Target: Glutaredoxin, from Bacilli (the sequence may be a single domain of it): MENNILYYSDVCPDTKSFLNELNRLEVRFKSVNITESISNLKEFLAVRDNEAVFNDKKETNQVGIPVLVTEDKEYLFDGEQLRNKFDN
Starting design, a 66-residue minibinder: SEEFEKRLFKLFKSFDIETLEYMLEYFEEMLEEEEIEYGDEEEIEELKIIIKVIRIEIRLKKAEQQ

In silico complex, binder last:
């Protein structure tokens, strides 16, 4: 059962490399494409507005996607963070 | 709705112009399909708000490039 959640959009250039790394690491996840539906966008807004990890993103005008939210509530924004979490 | 619009502004302010233009295309296409299918009026209104905010943000960012 996948308890990891990926928030992403095809419009973000980092998405492809992030997905490739997730697949290489064999991470299982539920995908939430924030440009696919209003419901998905609202879900991401709730996460982005309520989690302190995004405060730095807001201050530097960074979107905060792609991001993998792990089942233990870690927020991973790039390949290095993915490798640190999942690469043994 | 006013709170929704404010939260959208905070989000879309973080995007550059090129990304905002791509996002605009996605939501405009979604609105067109909802209007053709006689979709949910609440969803149509929310889409119009999303599109409005993106267009405003694009205009503001282009003005800053002067």

The structures and binding effects described here are all computed from models, and none has been measured.

## Variant T19Q

The first replacement, T19Q, lies on helix 2 of the binder, where Thr19 rests against Val11 of the target. The predicted grip of the T19Q variant on the target is tighter than before, and the variant becomes the working design. Gln19 keeps the contact with Val11 and adds a side-chain hydrogen bond to that residue's backbone. Elsewhere, binder Ser14 gains a hydrogen bond to target Asn61, and Phe15 reaches Val11. The likely reason is that glutamine's longer, polar side chain can satisfy the backbone while still covering the valine.

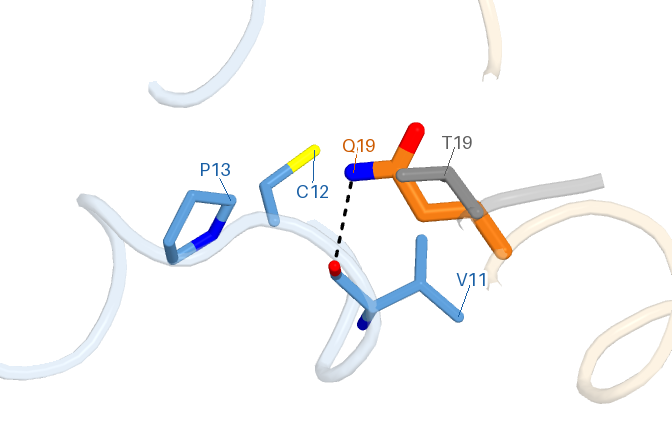
T19Q, with the old side chain in gray, the new one in orange and target residues Val11, Cys12 and Pro13 in blue. In every panel, a dashed line is a polar contact in that particular model; the description keeps to bonds found in a majority of the models.

## Variant S14G, Y26K, E43T

Three replacements come together. On helix 1, Ser14 hydrogen-bonds to target Arg48 and Asn61 and packs against Asn61, Gln62 and Val63. On helix 2, Tyr26 only grazes Thr35; on helix 3, Glu43 lies against Ile38. The S14G, Y26K, E43T variant is annotated as affinity-enhancing, again a prediction, and is carried forward. Its local contacts are thinner: Gly14 lightly meets Asn61 and Val63, Lys26 still grazes Thr35, and Thr43 has only a slight touch on Ile38. In exchange, binder Tyr22 packs against and hydrogen-bonds to Asp10, and Met30 settles on Glu36. These gains may outweigh the losses, but nothing here separates the three replacements.

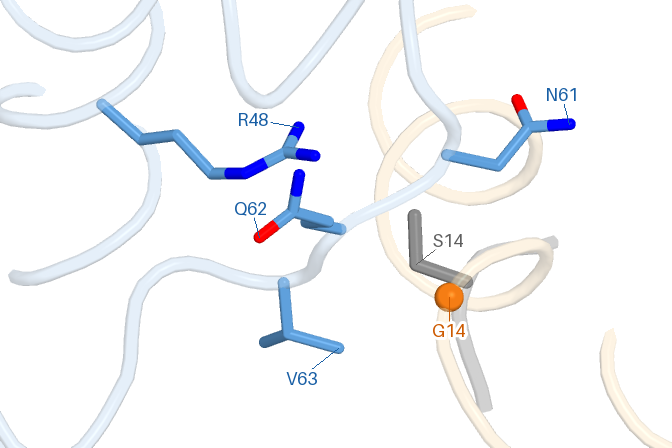
S14G, near target residues Arg48, Asn61, Gln62 and Val63.

## Variant K13Q

Lys13, on helix 1, makes only a light contact with target Asn61. K13Q replaces its positive charge with a neutral polar group. Binding to the target under K13Q is predicted to be preserved, so the working design stays as it is. Gln13 touches Asn61 as lightly as lysine does, although binder Leu47 loses its packing on Ile38. The unchanged prediction suggests that the charge matters little at this marginal position.

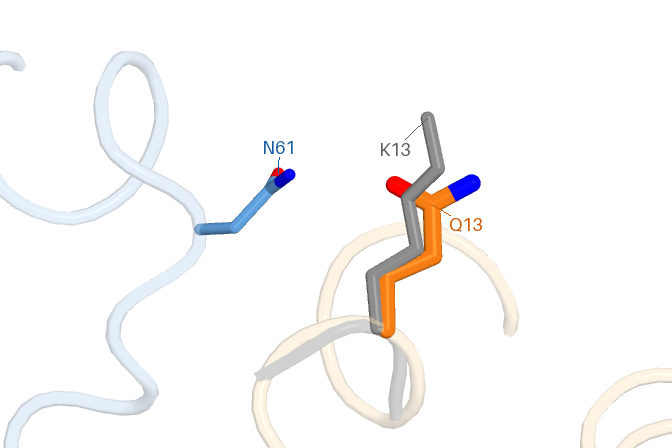
K13Q, beside target residue Asn61.

## Variant F15A, L47M

Phe15, in the loop after helix 1, packs on target Val11 and Val63, while Leu47, on helix 3, packs on Ile38. F15A removes the aromatic ring, and L47M exchanges one nonpolar side chain for another. In silico, the affinity of this variant declines relative to the working design, which is retained. Ala15 merely brushes Val63, whereas Met47 still packs on Ile38. Binder Leu11 gains contact with Val63, but Gln19 loses its hydrogen bond to the Val11 backbone. The lost nonpolar surface at position 15 is a plausible cause, though L47M is not tested apart from it.

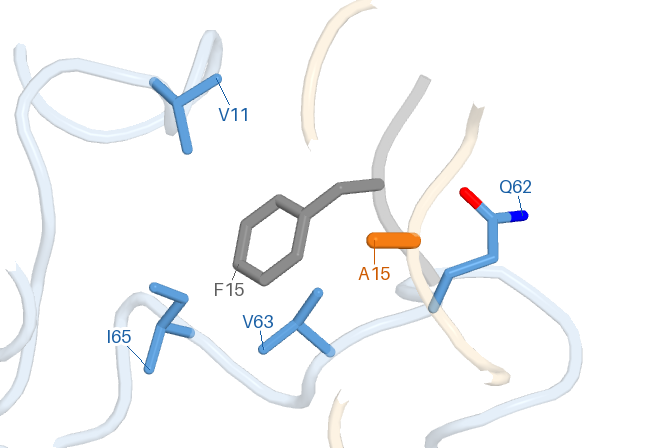
F15A, with target residues Val11, Gln62, Val63 and Ile65.

## Variant K10N, Y22E

On helix 1, Lys10 lightly touches target Arg48, a residue of like charge. On helix 2, Tyr22 hydrogen-bonds to Asp10 and packs on Asp10 and Val11. The replacements are K10N and Y22E. All told, the variant is predicted to bind the target more strongly, and it becomes the working design. Asn10 now hydrogen-bonds to Arg48 and packs on Lys58, while Glu22 keeps only the contact with Val11. Binder Leu11 also packs on Val63, and Met23 on Val11. Removing a positive charge from beside Arg48 probably helps, but the contribution of Y22E remains unresolved.

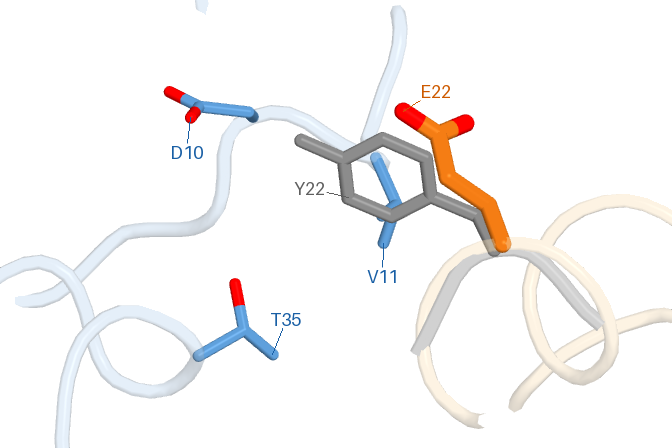
Y22E, near target residues Asp10, Val11 and Thr35.

## Variant R7K, L11E

Both replacements lie on helix 1. Arg7 packs on and forms a salt bridge with target Asp49, and Leu11 packs on Phe44, Leu45, Arg48 and Val63. The variant's predicted binding to the target falls far short of the working design, which remains in place. Lys7 keeps both interactions with Asp49. Glu11 gains a salt bridge with Arg48 but loses Val63, and the Asn10 side chain gives up its hydrogen bond to Arg48 and its packing on Lys58. A charged group probably fits poorly among the nonpolar residues around position 11, and the new salt bridge does not appear to compensate.

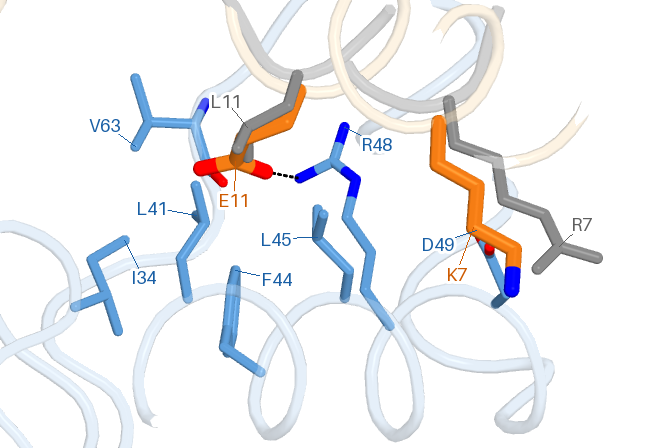
R7K and L11E, with target residues Ile34, Leu41, Phe44, Leu45, Arg48, Asp49 and Val63.

## Variant Q19V, E42Q

Gln19 packs on target Val11 and hydrogen-bonds to its backbone. Glu42, on helix 3, only skims Lys42. Q19V makes the first side chain nonpolar, and E42Q removes the second one's charge. The variant's predicted grip on the target is no tighter or looser than before, and the working design is unchanged. Val19 lightly touches Val11, Cys12 and Pro13 without the hydrogen bond, and Gln42 has no lasting contact. Binder Phe4 shifts from Leu45 to Lys42, Phe15 from Val11 to Ile65, and Lys26 now packs on Val11. Such shifts may offset the lost hydrogen bond.

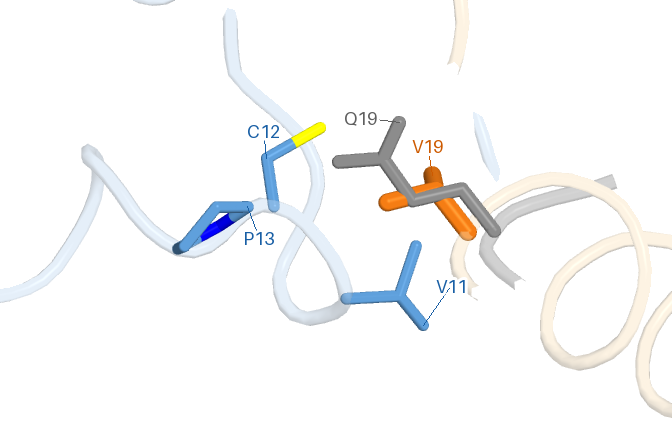
Q19V, beside target residues Val11, Cys12 and Pro13.

## Variant Q19Y, L47M

Here Gln19, with its hydrogen bond and packing at Val11, gives way to tyrosine, and Leu47, which packs on target Ile38, gives way to methionine. The variant is annotated as affinity-lowering by the prediction, so it is not carried forward. Tyr19 packs on Val11 and Pro13 but lacks the hydrogen bond, and Met47 still packs on Ile38. Binder Leu11 loses Val63, Phe15 moves from Val11 to Ile65, and Met30 leaves Ser37. The bulky aromatic ring may disturb its surroundings, although the pair is not separated.

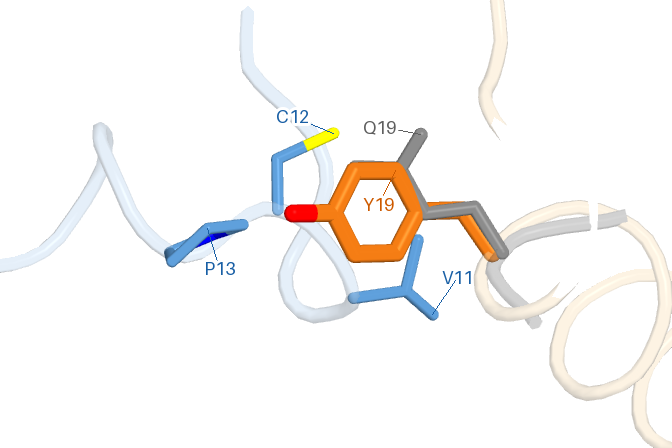
Q19Y, with target residues Val11, Cys12 and Pro13.

## Variant L8A, Q19E, M23F

Leu8, on helix 1, packs on target Leu45. On helix 2, Gln19 holds Val11 as before, and Met23 packs on Val11 and Thr35. The replacements are L8A, Q19E and M23F. Binding to the target is predicted to be impaired, and the working design stands. Ala8 scarcely reaches Leu45, Glu19 packs on Val11 without the hydrogen bond, and Phe23 extends its packing to Ser9. Lys26 gains contacts with Val11 and Thr35, but Leu11 loses Phe44, Phe15 loses Val11 and Ile50 loses Ile38. Lost nonpolar packing may contribute, but no single replacement can be blamed.

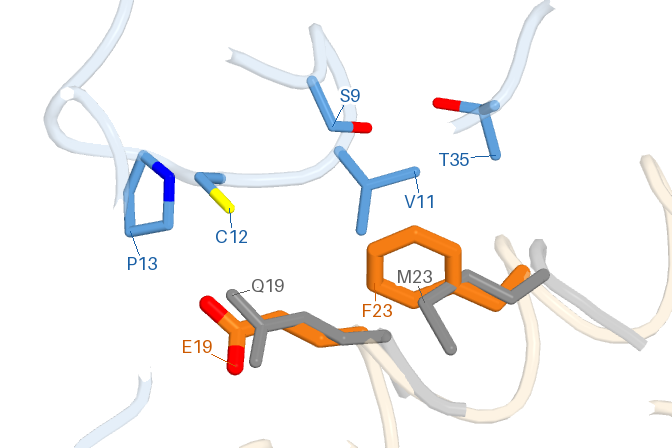
Q19E and M23F, near target residues Ser9, Val11, Cys12, Pro13 and Thr35.

## Variant L8F

L8F is tested alone, placing a larger aromatic side chain where Leu8 packs on target Leu45. In silico, the affinity of the L8F variant declines relative to the working design, which is kept. Phe8 packs on both Leu41 and Leu45, yet its neighbors lose ground: Phe4 leaves Leu45, Arg7 no longer packs on Asp49, and Glu46 no longer packs on Lys42. The ring is probably too bulky here, gaining contact for itself at the expense of the residues around it.

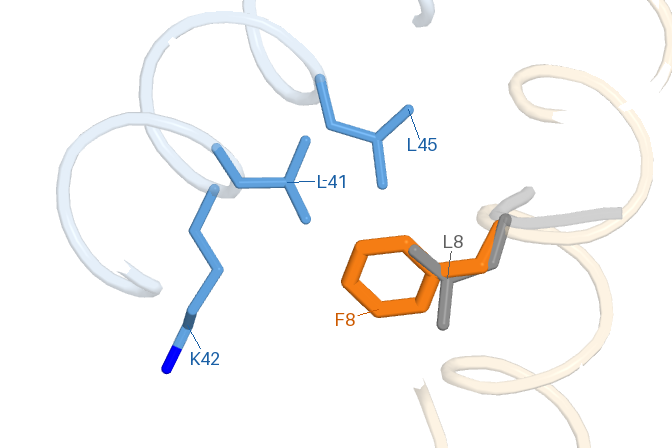
L8F, with target residues Leu41, Lys42 and Leu45.

## Variant G14S, F15L

Gly14 lightly touches target Asn61, Gln62 and Val63, and the adjacent Phe15 packs on Val11, Cys12 and Val63. G14S restores the original serine, and F15L replaces the ring with a smaller nonpolar group. All told, the variant is predicted to bind the target more weakly and is set aside. Ser14 packs on all three of its neighbors and hydrogen-bonds to Asn61 and to the backbone of Asn61 and Gln62. Leu15, however, packs only on Val63, while Asn10 loses Lys58 and Lys13 loses Asn61. The reduced nonpolar reach at position 15 may outweigh the new hydrogen bonds, though the pair leaves this open.

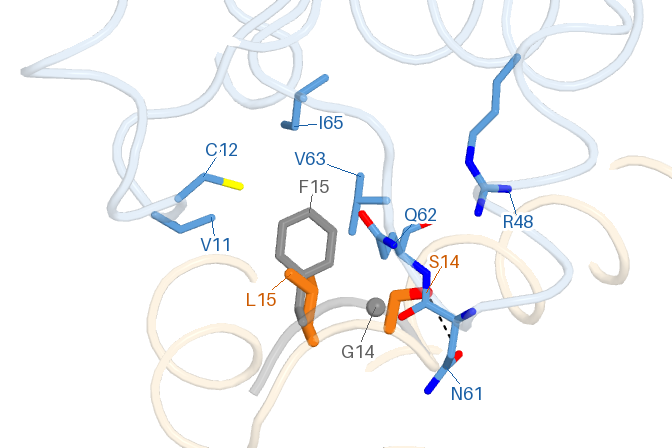
G14S and F15L, near target residues Val11, Cys12, Arg48, Asn61, Gln62, Val63 and Ile65.

## Variant R7Y, Q19M, M23Y

Three contact residues change together: Arg7, which packs on and forms a salt bridge with target Asp49; Gln19, with its hydrogen bond and packing at Val11; and Met23, which packs on Val11 and Thr35. The variant's predicted binding to the target underperforms the working design by a wide margin, and nothing is carried forward. Tyr7 packs on Leu45 and Asp49, Met19 on Val11 and Cys12, and Tyr23 keeps its packing while adding a hydrogen bond to Ser9. Elsewhere, Leu11 loses Phe44, Phe27 loses Leu41 and Met30 loses Ser37. The two added aromatic side chains may be too large to fit without disturbing this packing, but the replacements are not isolated.

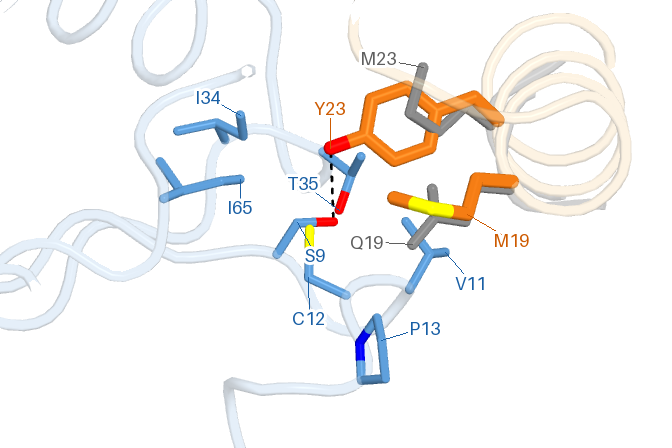
Q19M and M23Y, with target residues Ser9, Val11, Cys12, Pro13, Ile34, Thr35 and Ile65.

## Variant L11K, E42D

L11K puts a positive charge where Leu11 packs on target Phe44, Leu45, Arg48 and Val63. E42D shortens an acidic side chain that barely meets Lys42. The variant's predicted grip on the target is far looser than before, and the working design is retained. The model does not settle on a reliable bound arrangement, so no new contacts can be described. Lysine's charge is probably unwelcome beside nonpolar residues and the like-charged Arg48, although E42D accompanies it.

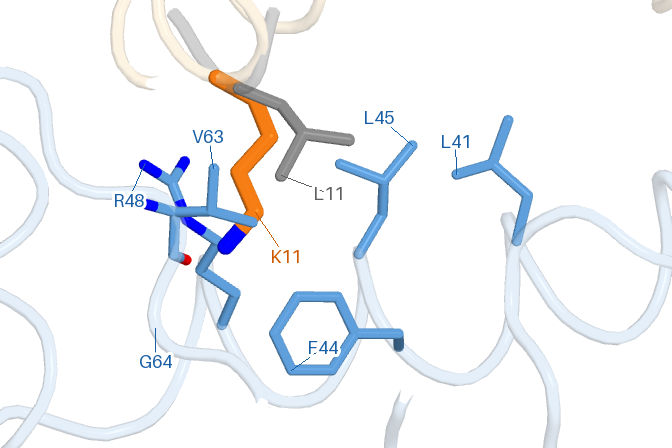
L11K, laid onto the earlier design's pose, with target residues Leu41, Phe44, Leu45, Arg48, Val63 and Gly64.

## Variant K26Q

Lys26, on helix 2, lightly touches target Asp10, Val11 and Thr35. K26Q, made alone, removes its positive charge. The variant is annotated as affinity-preserving in the prediction, and the working design does not change. Gln26 still grazes Val11 and Thr35 but no longer reaches Asp10, and binder Phe27 loses its packing on Leu41. The lysine's charge therefore seems to add little, even with an acidic residue nearby.

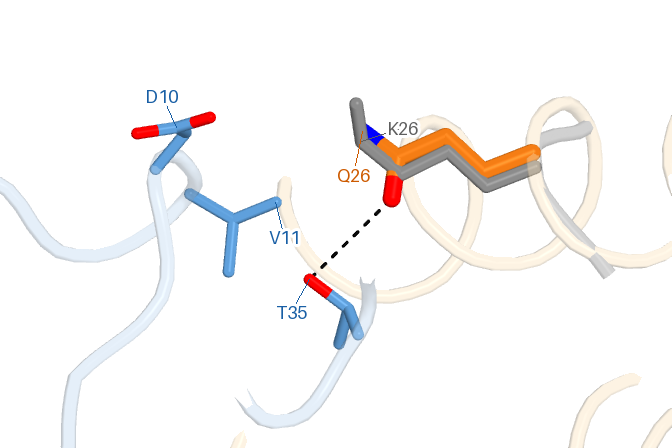
K26Q, near target residues Asp10, Val11 and Thr35.

## Variant R7A, M23I

R7A removes the side chain that packs on and forms a salt bridge with target Asp49. M23I substitutes a branched nonpolar side chain for Met23, which packs on Val11 and Thr35. Binding to the target is predicted to be improved, and the variant becomes the working design. Ala7 packs on Leu45 instead of Asp49, and Ile23 keeps both of its contacts. Binder Leu8 gains Leu41, while Phe27 loses Leu41 and Glu46 loses its packing on Lys42. A small nonpolar residue may suit the surface near Leu45, but the benefit cannot be assigned to either replacement alone.

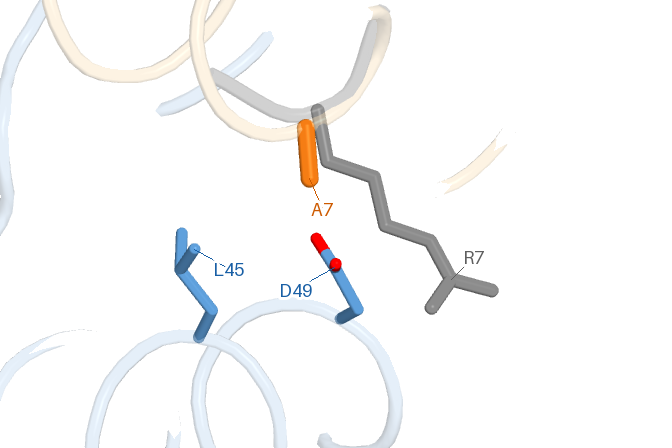
R7A, with target residues Leu45 and Asp49.

## Variant L8A, E57L

Leu8 now packs on target Leu41, while Glu57, on helix 3, has no lasting contact with the target. The replacements are L8A and E57L. In silico, the variant's affinity is on par with the working design, which therefore stays. Ala8 only grazes Leu45, and Leu57 remains without a stable contact. Binder Phe12 gains Leu41, Phe27 gains Ile38 and Glu42 forms a salt bridge with Lys42, whereas Ile50 loses Ile38. The new contacts may make up for the smaller side chain at position 8.

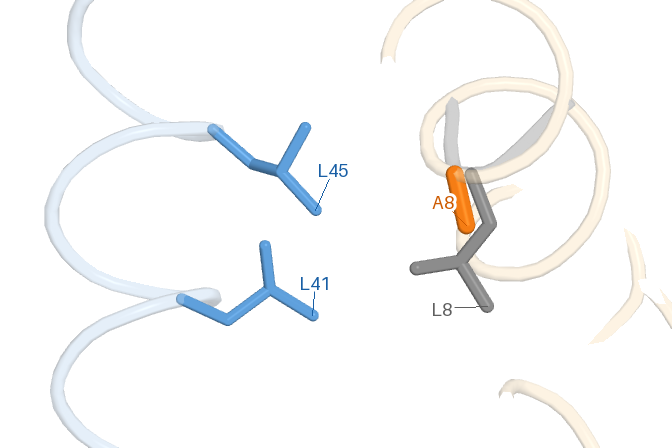
L8A, near target residues Leu41 and Leu45.

## The best design and what the target favors

The best design overall is the R7A, M23I variant, which also carries T19Q, S14G, Y26K, E43T, K10N and Y22E. Its predicted binding is far stronger than that of the starting design.

Final design: SEEFEKALFNLFKGFDIEQLEEILEKFEEMLEEEEIEYGDEETIEELKIIIKVIRIEIRLKKAEQQ

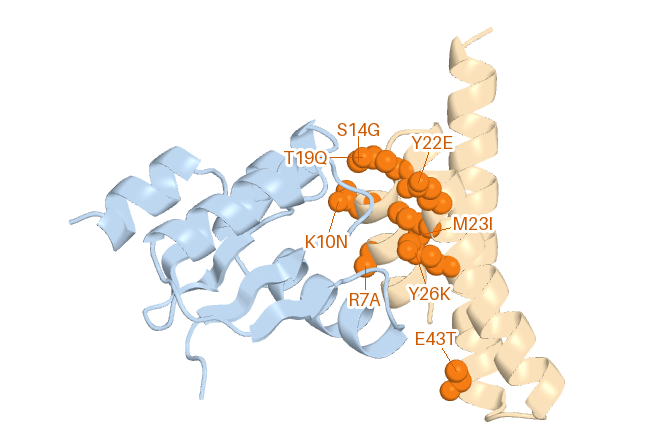
The whole final complex, with the target in pale blue, the binder in pale orange and the side chains that differ from the start shown as orange spheres.

The predictions favor a binder that covers this target's nonpolar patches and keeps its polar contacts selective. Position 11 carries much of the interface and appears to need leucine against Phe44, Leu45 and Val63: both variants that place a charge there fare far worse, though each includes a second replacement. Position 8 favors a modest nonpolar side chain. Phenylalanine alone weakens predicted binding, while alanine is tolerated in one pairing but not in an earlier trio. Phenylalanine at position 15 looks worth keeping, since both variants with a smaller residue there are weaker, again in company.

At position 19, glutamine is clearly better than threonine and can hydrogen-bond to the Val11 backbone. Valine holds level in its pairing, so that bond may not be indispensable; tyrosine, glutamate and methionine appear only in weaker combinations. Position 23 accepts isoleucine in the best design, whereas phenylalanine and tyrosine occur in weaker ones. Asparagine at position 10 and alanine at position 7 also belong to successful pairs, so their separate value is unproven. Positions 13 and 26 tolerate either lysine or glutamine.

The main things to avoid are charge at position 11, excess bulk at position 8 and, more tentatively, loss of the ring at position 15. A new hydrogen bond or salt bridge is no assurance of stronger predicted binding if the surrounding nonpolar packing suffers.